# Changes to a nanobody against the RA domain of an ASPP2-like protein

The surface covered by this nanobody ran from the strands of the target across to a neighbouring helix and the loops around it, and it mixed hydrophobic side chains with acidic ones. The target was an apoptosis-stimulating of p53 protein 2-like RA domain-containing protein from Euteleostomi, and the binder was a VHH of 121 residues.

Target sequence: MLNFDCRSMILTVYLSDGEQALTEVPITPETSCRDVVEFCKEPGESGCHLAEVWRGNERAIPFEHMMYEHLQKWGPRKQEVKFFLRHEDSPTESSDQGGCNSNPFAVCN

Starting nanobody: QGQLVESGGGLVQPGGSLRLSCADAGDTFSRYVMAWYRQAPGKERELVARIASEKFIDYADFVKGRFTISRDNAKSTLYLQMNSLKPEDTAMYYCARAVRKSWREEAFKYWGQGTRVTVSA

Nothing was measured in a laboratory: every structure and every outcome came from computation. Residues are numbered sequentially along each chain, without an antibody numbering scheme.

In the starting model, the binder's CDR3 lay along a target strand, where its Lys101 and Trp103 made backbone hydrogen bonds with the backbone of target Glu24. Binder Arg100, Ser102 and Arg104 gathered around the same glutamate. In CDR2, Phe56 rested against target Val25, Pro26, Thr31, Asp35 and Phe39, while in CDR1, Arg31 touched target Glu42 and Pro43. A script chose the changes, all in the binder, and each design was built on and compared with the baseline, meaning the best design up to that point.

1. After the change of tryptophan 103 to phenylalanine, predicted binding to the target was greatly reduced. In the baseline, this CDR3 residue lay against target Phe4 and Pro26 while its backbone paired with target Glu24. With Phe103, the nanobody could not be placed reliably, so there were no new contacts to read. Phenylalanine keeps the backbone groups and an aromatic ring, which suggests that the size or shape of the indole mattered. The change was dropped.

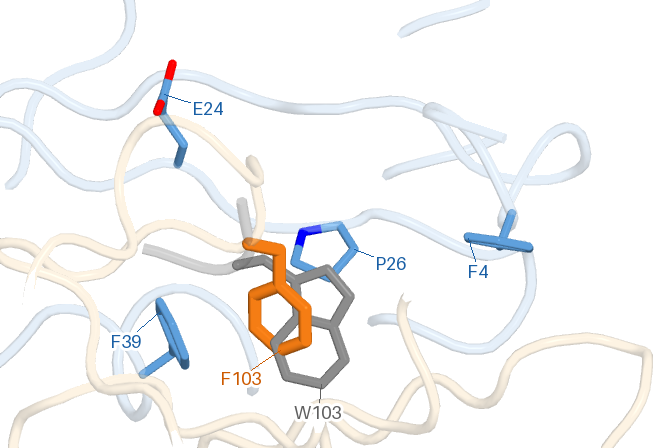
Tryptophan 103 to phenylalanine beside target Phe4, Glu24, Pro26 and Phe39, with the old side chain in gray, the new one in orange and target residues in blue. The close-ups each come from a single predicted structure, whose polar contacts are dashed; the text goes by what most predictions agree on, which may be fewer bonds.

2. In this binder, changing aspartate 58 to serine and arginine 104 to serine sharply lowered predicted binding. Asp58 in CDR2 had touched target Phe4, and Arg104 in CDR3 had leaned on target Ile10 while forming a salt bridge with Glu24. The new design gave no dependable complex. Serine may have been too short at either site, but the paired changes could not be judged separately, and neither was kept.

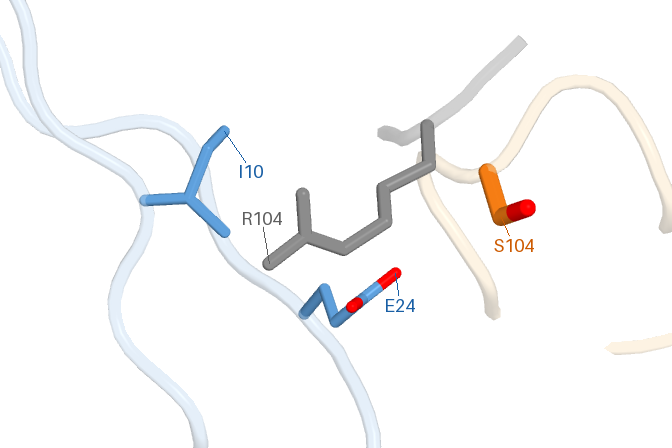
Arginine 104 to serine, with target Ile10 and Glu24.

3. This design changed valine 33 to isoleucine, aspartate 58 to glutamine and arginine 104 to lysine; relative to the baseline, modelled binding deteriorated severely. Val33 in CDR1 had contacted target Phe39, Asp58 had met target Phe4, and Arg104 had reached target Ile10 and Glu24. No trustworthy arrangement emerged to show which change was responsible. Chemically modest substitutions, including one that preserved a positive charge, were not tolerated together, and the starting design remained the baseline.

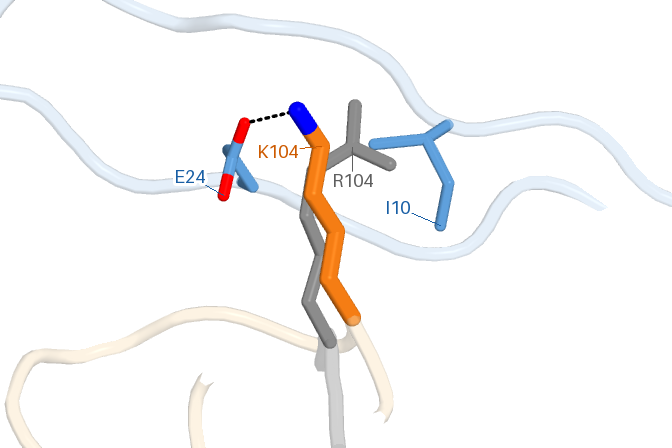
Arginine 104 to lysine, with target Ile10 and Glu24.

4. What changing alanine 52 to lysine, serine 53 to asparagine and tyrosine 59 to methionine did to predicted binding was improve it. Of these CDR2 positions, only 52 touched the target consistently, resting on Phe39 both before and after. Elsewhere, binder Lys101 lost its hydrogen bond to the backbone of target Lys41. The long lysine side chain may have covered the aromatic ring better than a methyl group could, although this design did not isolate it. All three changes entered the baseline.

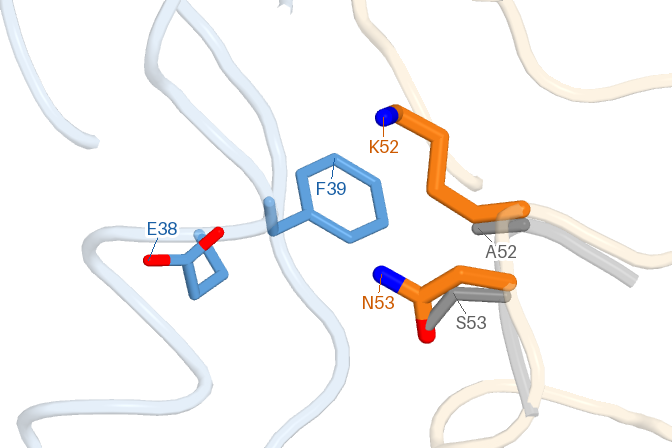
Alanine 52 to lysine and serine 53 to asparagine, with target Glu38 and Phe39.

5. Following the change of serine 102 to arginine, computed binding was far weaker. The small CDR3 serine had hydrogen-bonded to target Glu24, whereas arginine lay against target Leu22 and Glu24 without that bond. Binder Trp103 also lost its backbone pairing with Glu24, and binder Val33 left target Phe39. A new salt bridge from binder Arg100 to target Glu42 apparently did not compensate. The bulky residue probably disturbed the fit of the loop along the strand, and Ser102 stayed.

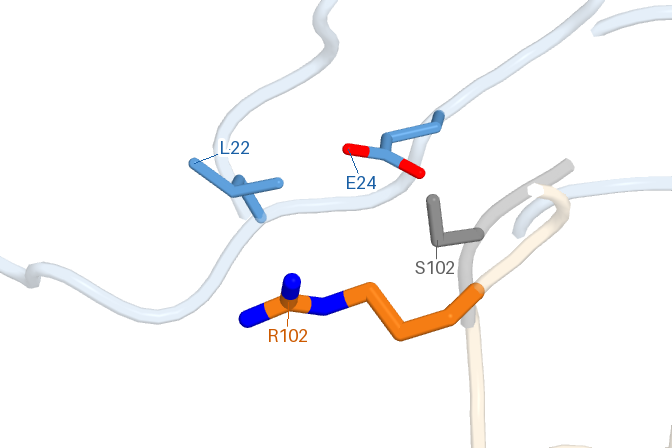
Serine 102 to arginine, with target Leu22 and Glu24.

6. Changing valine 99 to alanine and arginine 104 to leucine, both in CDR3, boosted this binder's predicted binding. Position 99 had no lasting target contact in either form. Leu104 still lay against target Ile10 and Glu24 but gave up the arginine's salt bridge, and a contact between binder Trp103 and target Ile10 also disappeared. Leucine is a plausible hydrophobic partner for isoleucine, though Ala99 could have helped through loop shape. Both changes were carried forward.

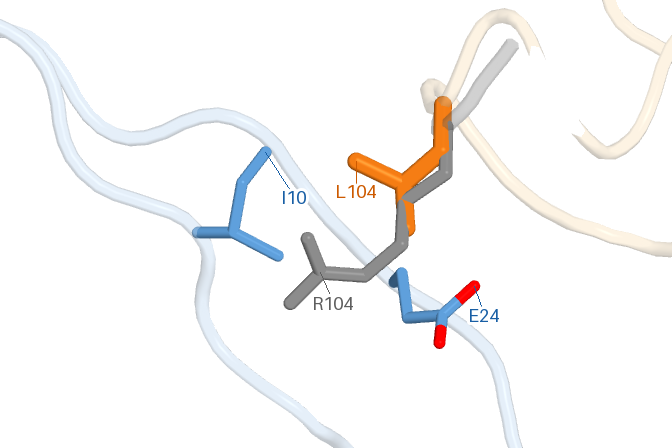
Arginine 104 to leucine, with target Ile10 and Glu24.

7. Here the change was threonine 28 to asparagine; relative to the baseline, expected binding stayed about the same. Neither residue at this CDR1 position engaged the target consistently, so exchanging one small polar side chain for another probably had little to alter. The baseline kept Thr28.

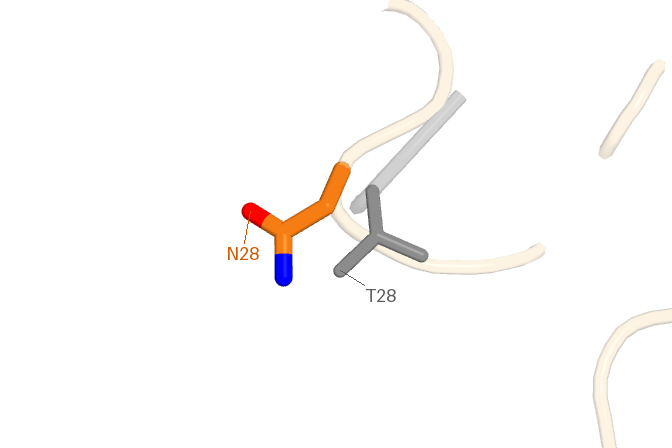
Threonine 28 to asparagine, with no target residue near enough to be drawn.

8. The effect of changing lysine 109 to glycine was to strengthen predicted binding. This CDR3 position made no stable contact with the target before or after, and the only difference at the interface was that binder Arg31 no longer touched target Pro43. The contacts did not explain the gain, although an effect on loop conformation was possible. Gly109 joined the baseline.

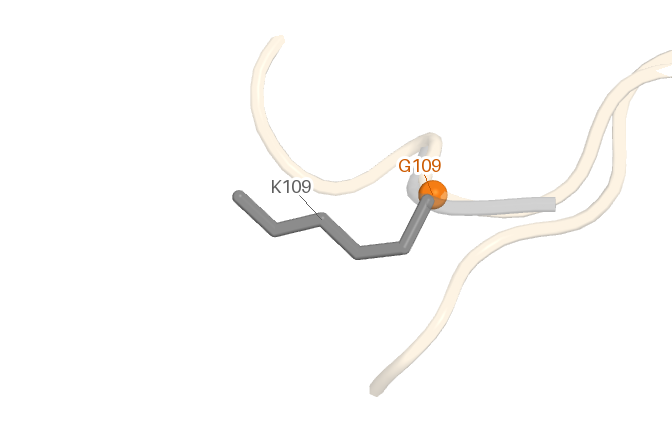
Lysine 109 to glycine, with no target residue near enough to be drawn.

9. After changing lysine 52 to glutamine and aspartate 58 to leucine, modelled binding was much reduced. In the current baseline, Lys52 both rested on target Phe39 and hydrogen-bonded to its backbone. Gln52 kept only the packing, while Leu58 touched target Phe4 as aspartate had. Binder Lys101 also rearranged, gaining a hydrogen bond to target Thr23 and packing with Cys40, but losing its bonds to the Glu24 and Cys40 backbones and its salt bridge with Glu42. These lost polar interactions were a likely cause, and both changes were discarded.

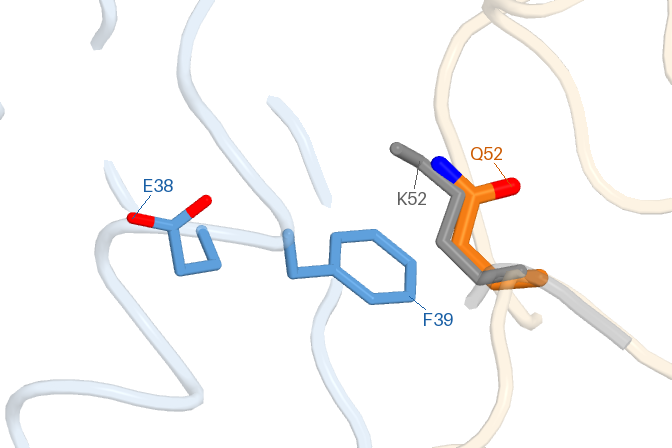
Lysine 52 to glutamine, with target Glu38 and Phe39.

10. In this binder, changing phenylalanine 56 to methionine, serine 102 to proline and leucine 104 to isoleucine cut predicted binding drastically. Phe56 had bridged the target's strand and helix, Ser102 had bonded to target Glu24, and Leu104 had touched target Ile10. The new complex was too uncertain to interpret. Methionine lacks a flat ring, proline removes a hydroxyl and restricts the backbone, and isoleucine branches closer to the main chain, so any of them could have contributed. None was retained.

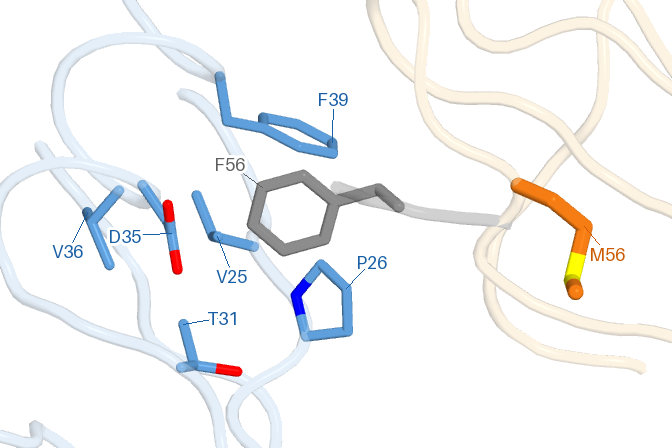
Phenylalanine 56 to methionine, overlaid on the earlier design's pose, with target Val25, Pro26, Thr31, Asp35, Val36 and Phe39.

11. This design changed asparagine 53 to glutamine; against the baseline, computed binding deteriorated. Asn53 had only grazed target Glu38 and Phe39, while the longer glutamine hydrogen-bonded to the Glu38 backbone. Binder Lys55 gained a salt bridge with target Asp35, and binder Arg31 regained target Pro43, but binder Phe56 lost contact with target Val25 and Thr31. The added contacts seem to have been worth less than the seating of that aromatic ring. Asn53 was kept.

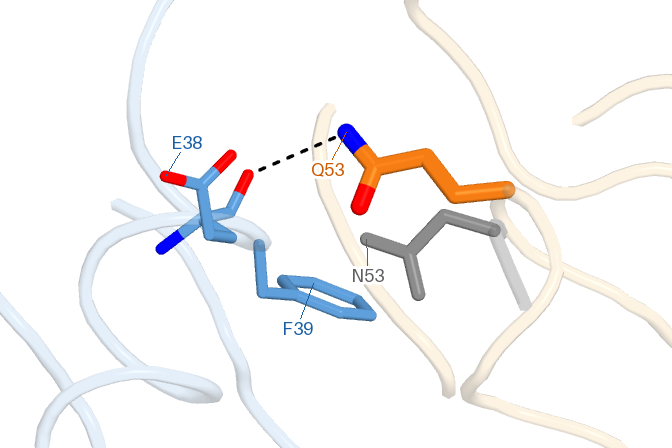
Asparagine 53 to glutamine, with target Glu38 and Phe39.

12. What the change of lysine 52 to leucine did to predicted binding was reduce it. Leucine still lay on target Phe39, but its side chain could not hydrogen-bond to the backbone there. Binder Lys101 lost its bonds to the backbones of target Glu24 and Cys40, as in design 9, and gained one to the Lys41 backbone. This single change suggested that lysine offered more than hydrophobic bulk, with its amino group perhaps helping to position the binder. Lys52 stayed.

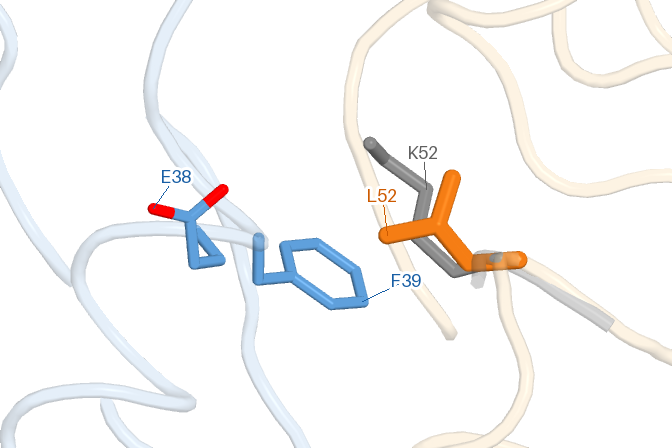
Lysine 52 to leucine, with target Glu38 and Phe39.

13. After changing asparagine 53 to glutamine and leucine 104 to methionine, expected binding was lower. Gln53 again reached the backbone of target Glu38, and Met104 took over the contact with target Ile10. The nanobody shifted on the surface, and its Arg31 no longer packed against target Glu42. Since Gln53 alone had already been unfavourable, the decline could not be assigned to methionine. The baseline did not change.

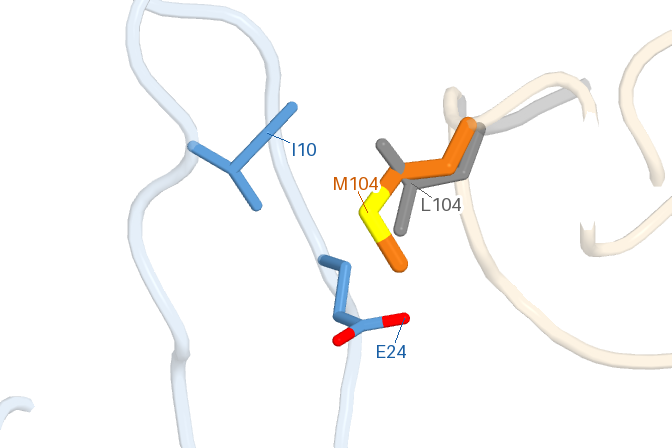
Leucine 104 to methionine, with target Ile10 and Glu24.

14. Changing arginine 100 to valine and lysine 101 to glutamine greatly weakened this binder's modelled binding. Arg100 had formed a salt bridge with target Glu24, but valine found no regular partner. Gln101 preserved the contact with target Thr23 and the backbone pairing with Glu24, yet lost the hydrogen bond to the Cys40 backbone and the salt bridge with Glu42. Removing both positive charges probably left CDR3 poorly matched to this acidic surface. Neither change was kept.

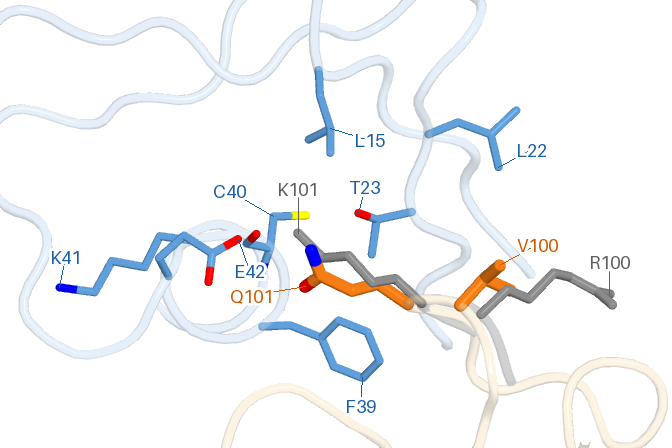
Lysine 101 to glutamine and arginine 100 to valine, with target Leu15, Leu22, Thr23, Phe39, Cys40, Lys41 and Glu42.

15. The changes here were lysine 52 to tryptophan, phenylalanine 56 to methionine and arginine 100 to asparagine; relative to the baseline, predicted binding fell steeply. Lys52 and Phe56 had shared target Phe39, and Arg100 had paired with target Glu24. With no reliable placement of the new design, crowding by tryptophan, loss of the phenyl ring and loss of charge all remained possible explanations. The design was set aside.

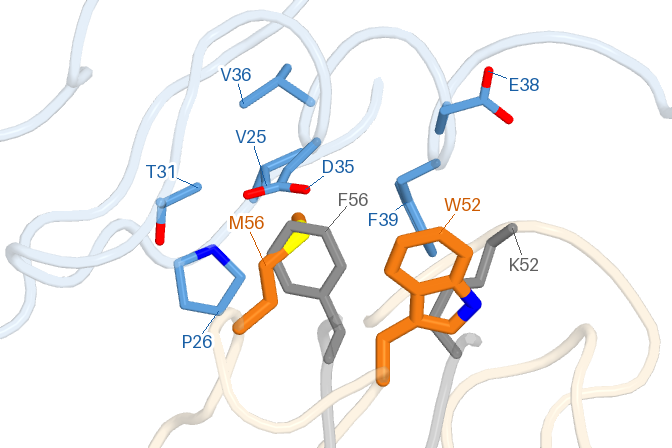
Phenylalanine 56 to methionine and lysine 52 to tryptophan, with target Val25, Pro26, Thr31, Asp35, Val36, Glu38 and Phe39.

16. The effect of changing phenylalanine 56 to tyrosine and leucine 104 to isoleucine was a large drop in computed binding. Tyr56 hydrogen-bonded to the backbone of target Asp35 and reached Leu2 and Phe4, but lost Val25 and Thr31. Ile104 touched target Ile10 and Glu24, and the CDR3 contacts along the strand rearranged. Accommodating the hydroxyl may have displaced the ring, which lost the same partners as in design 11, though isoleucine could have shared the blame. Both changes were dropped.

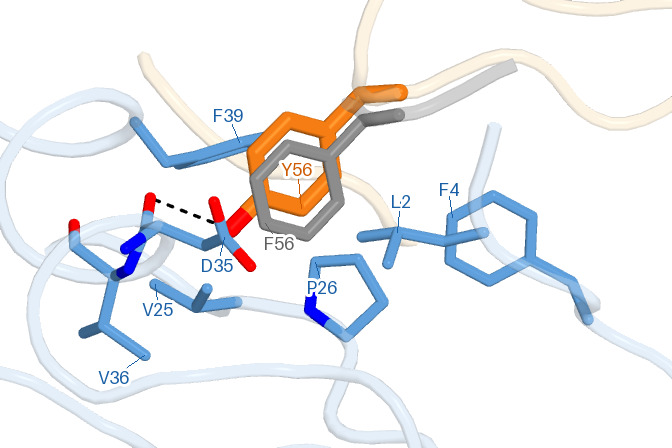
Phenylalanine 56 to tyrosine, with target Leu2, Phe4, Val25, Pro26, Asp35, Val36 and Phe39.

17. After changing aspartate 58 to threonine and lysine 101 to leucine, predicted binding was reduced. Thr58 did not hold the contact with target Phe4. Leu101 behaved like the earlier glutamine, keeping target Thr23 and the Glu24 backbone pairing while losing the polar links to Cys40 and Glu42. Both replacements were consistent with a role for the charged tip of lysine, although neither was tested alone. The baseline stood.

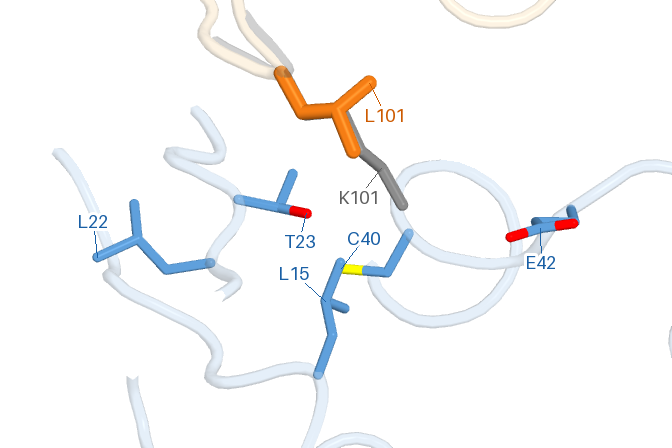
Lysine 101 to leucine, with target Leu15, Leu22, Thr23, Cys40 and Glu42.

18. In this binder, changing arginine 50 to threonine severely reduced expected binding. Arg50 in CDR2 had made no persistent target contact, yet without it the nanobody had no well-defined position on the target. Direct contacts could not account for this. The arginine may have supported neighbouring loops or supplied useful positive charge, and it was retained.

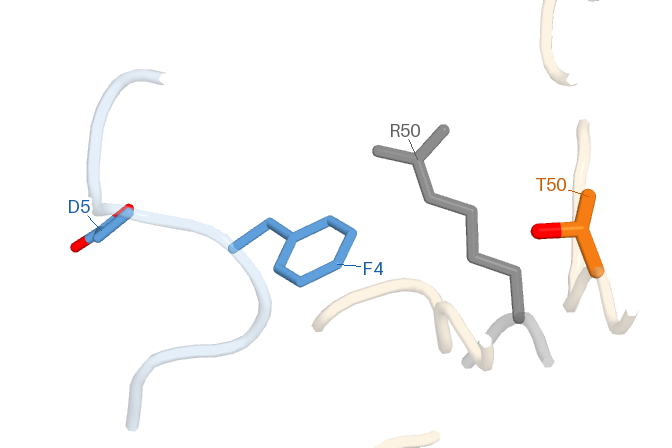
Arginine 50 to threonine, with target Phe4 and Asp5.

19. This design changed arginine 31 to tyrosine and leucine 104 to tryptophan; compared with the baseline, modelled binding deteriorated sharply. Tyr31 lay against target Glu42 and Pro43 but lacked the salt bridge that Arg31 had made with Glu42. Trp104 touched target Ile10 and added packing and a hydrogen bond with Glu24. Meanwhile, that glutamate lost its salt bridge with binder Arg100, its packing with Ser102 and its backbone pairing with Trp103. The large indole may have crowded the loop, although the lost charge in CDR1 could also have mattered. Neither change was adopted.

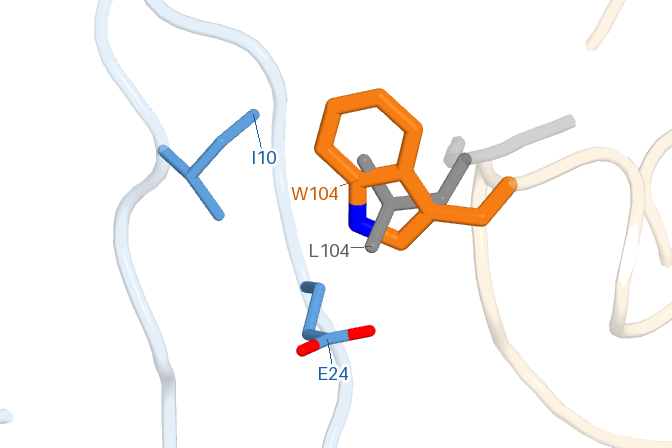
Leucine 104 to tryptophan, with target Ile10 and Glu24.

The best design overall was design 8, whose predicted binding was far better than that of the start and whose interface was modelled with confidence. It combined alanine 52 to lysine, serine 53 to asparagine, tyrosine 59 to methionine, valine 99 to alanine, arginine 104 to leucine and lysine 109 to glycine.

Final nanobody: QGQLVESGGGLVQPGGSLRLSCADAGDTFSRYVMAWYRQAPGKERELVARIKNEKFIDMADFVKGRFTISRDNAKSTLYLQMNSLKPEDTAMYYCARAARKSWLEEAFGYWGQGTRVTVSA

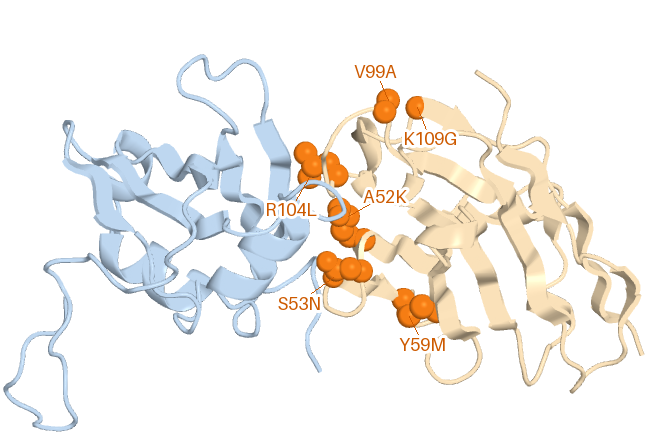
The whole final complex, with the target in pale blue, the binder in pale orange and the side chains that differ from the start as orange spheres.

Along the target's strand, the predictions favoured a CDR3 that paired its backbone with Glu24 and brought positive charge to the acidic surface. In the binder, this meant Arg100 for target Glu24, Lys101 for target Cys40 and Glu42, a small hydrogen-bonding serine at 102, and a broad tryptophan ring at 103 for target Phe4, Pro26 and Phe39. Leucine at 104 suited target Ile10, although that position was never changed alone.

Around the helix, the predictions favoured phenylalanine at binder position 56, seated against target Val25 and Thr31, and lysine at 52, which could both pack on target Phe39 and bond to its backbone. At the margins, binder Arg31 paired with target Glu42 and binder Asp58 touched target Phe4. Arg50 and Gly109 were also preferred in the binder, despite having no consistent contact with the target.

The predictions argued against bulk at binder position 102, a smaller ring at 103, a longer amide at 53, and the neutral replacements tried at 50, 52, 100 and 101. Extra polar contacts were not enough in themselves, since the salt bridge from binder Lys55 to target Asp35 was gained only in designs with weaker predicted binding. The favoured designs kept the aromatic packing and the backbone pairing intact.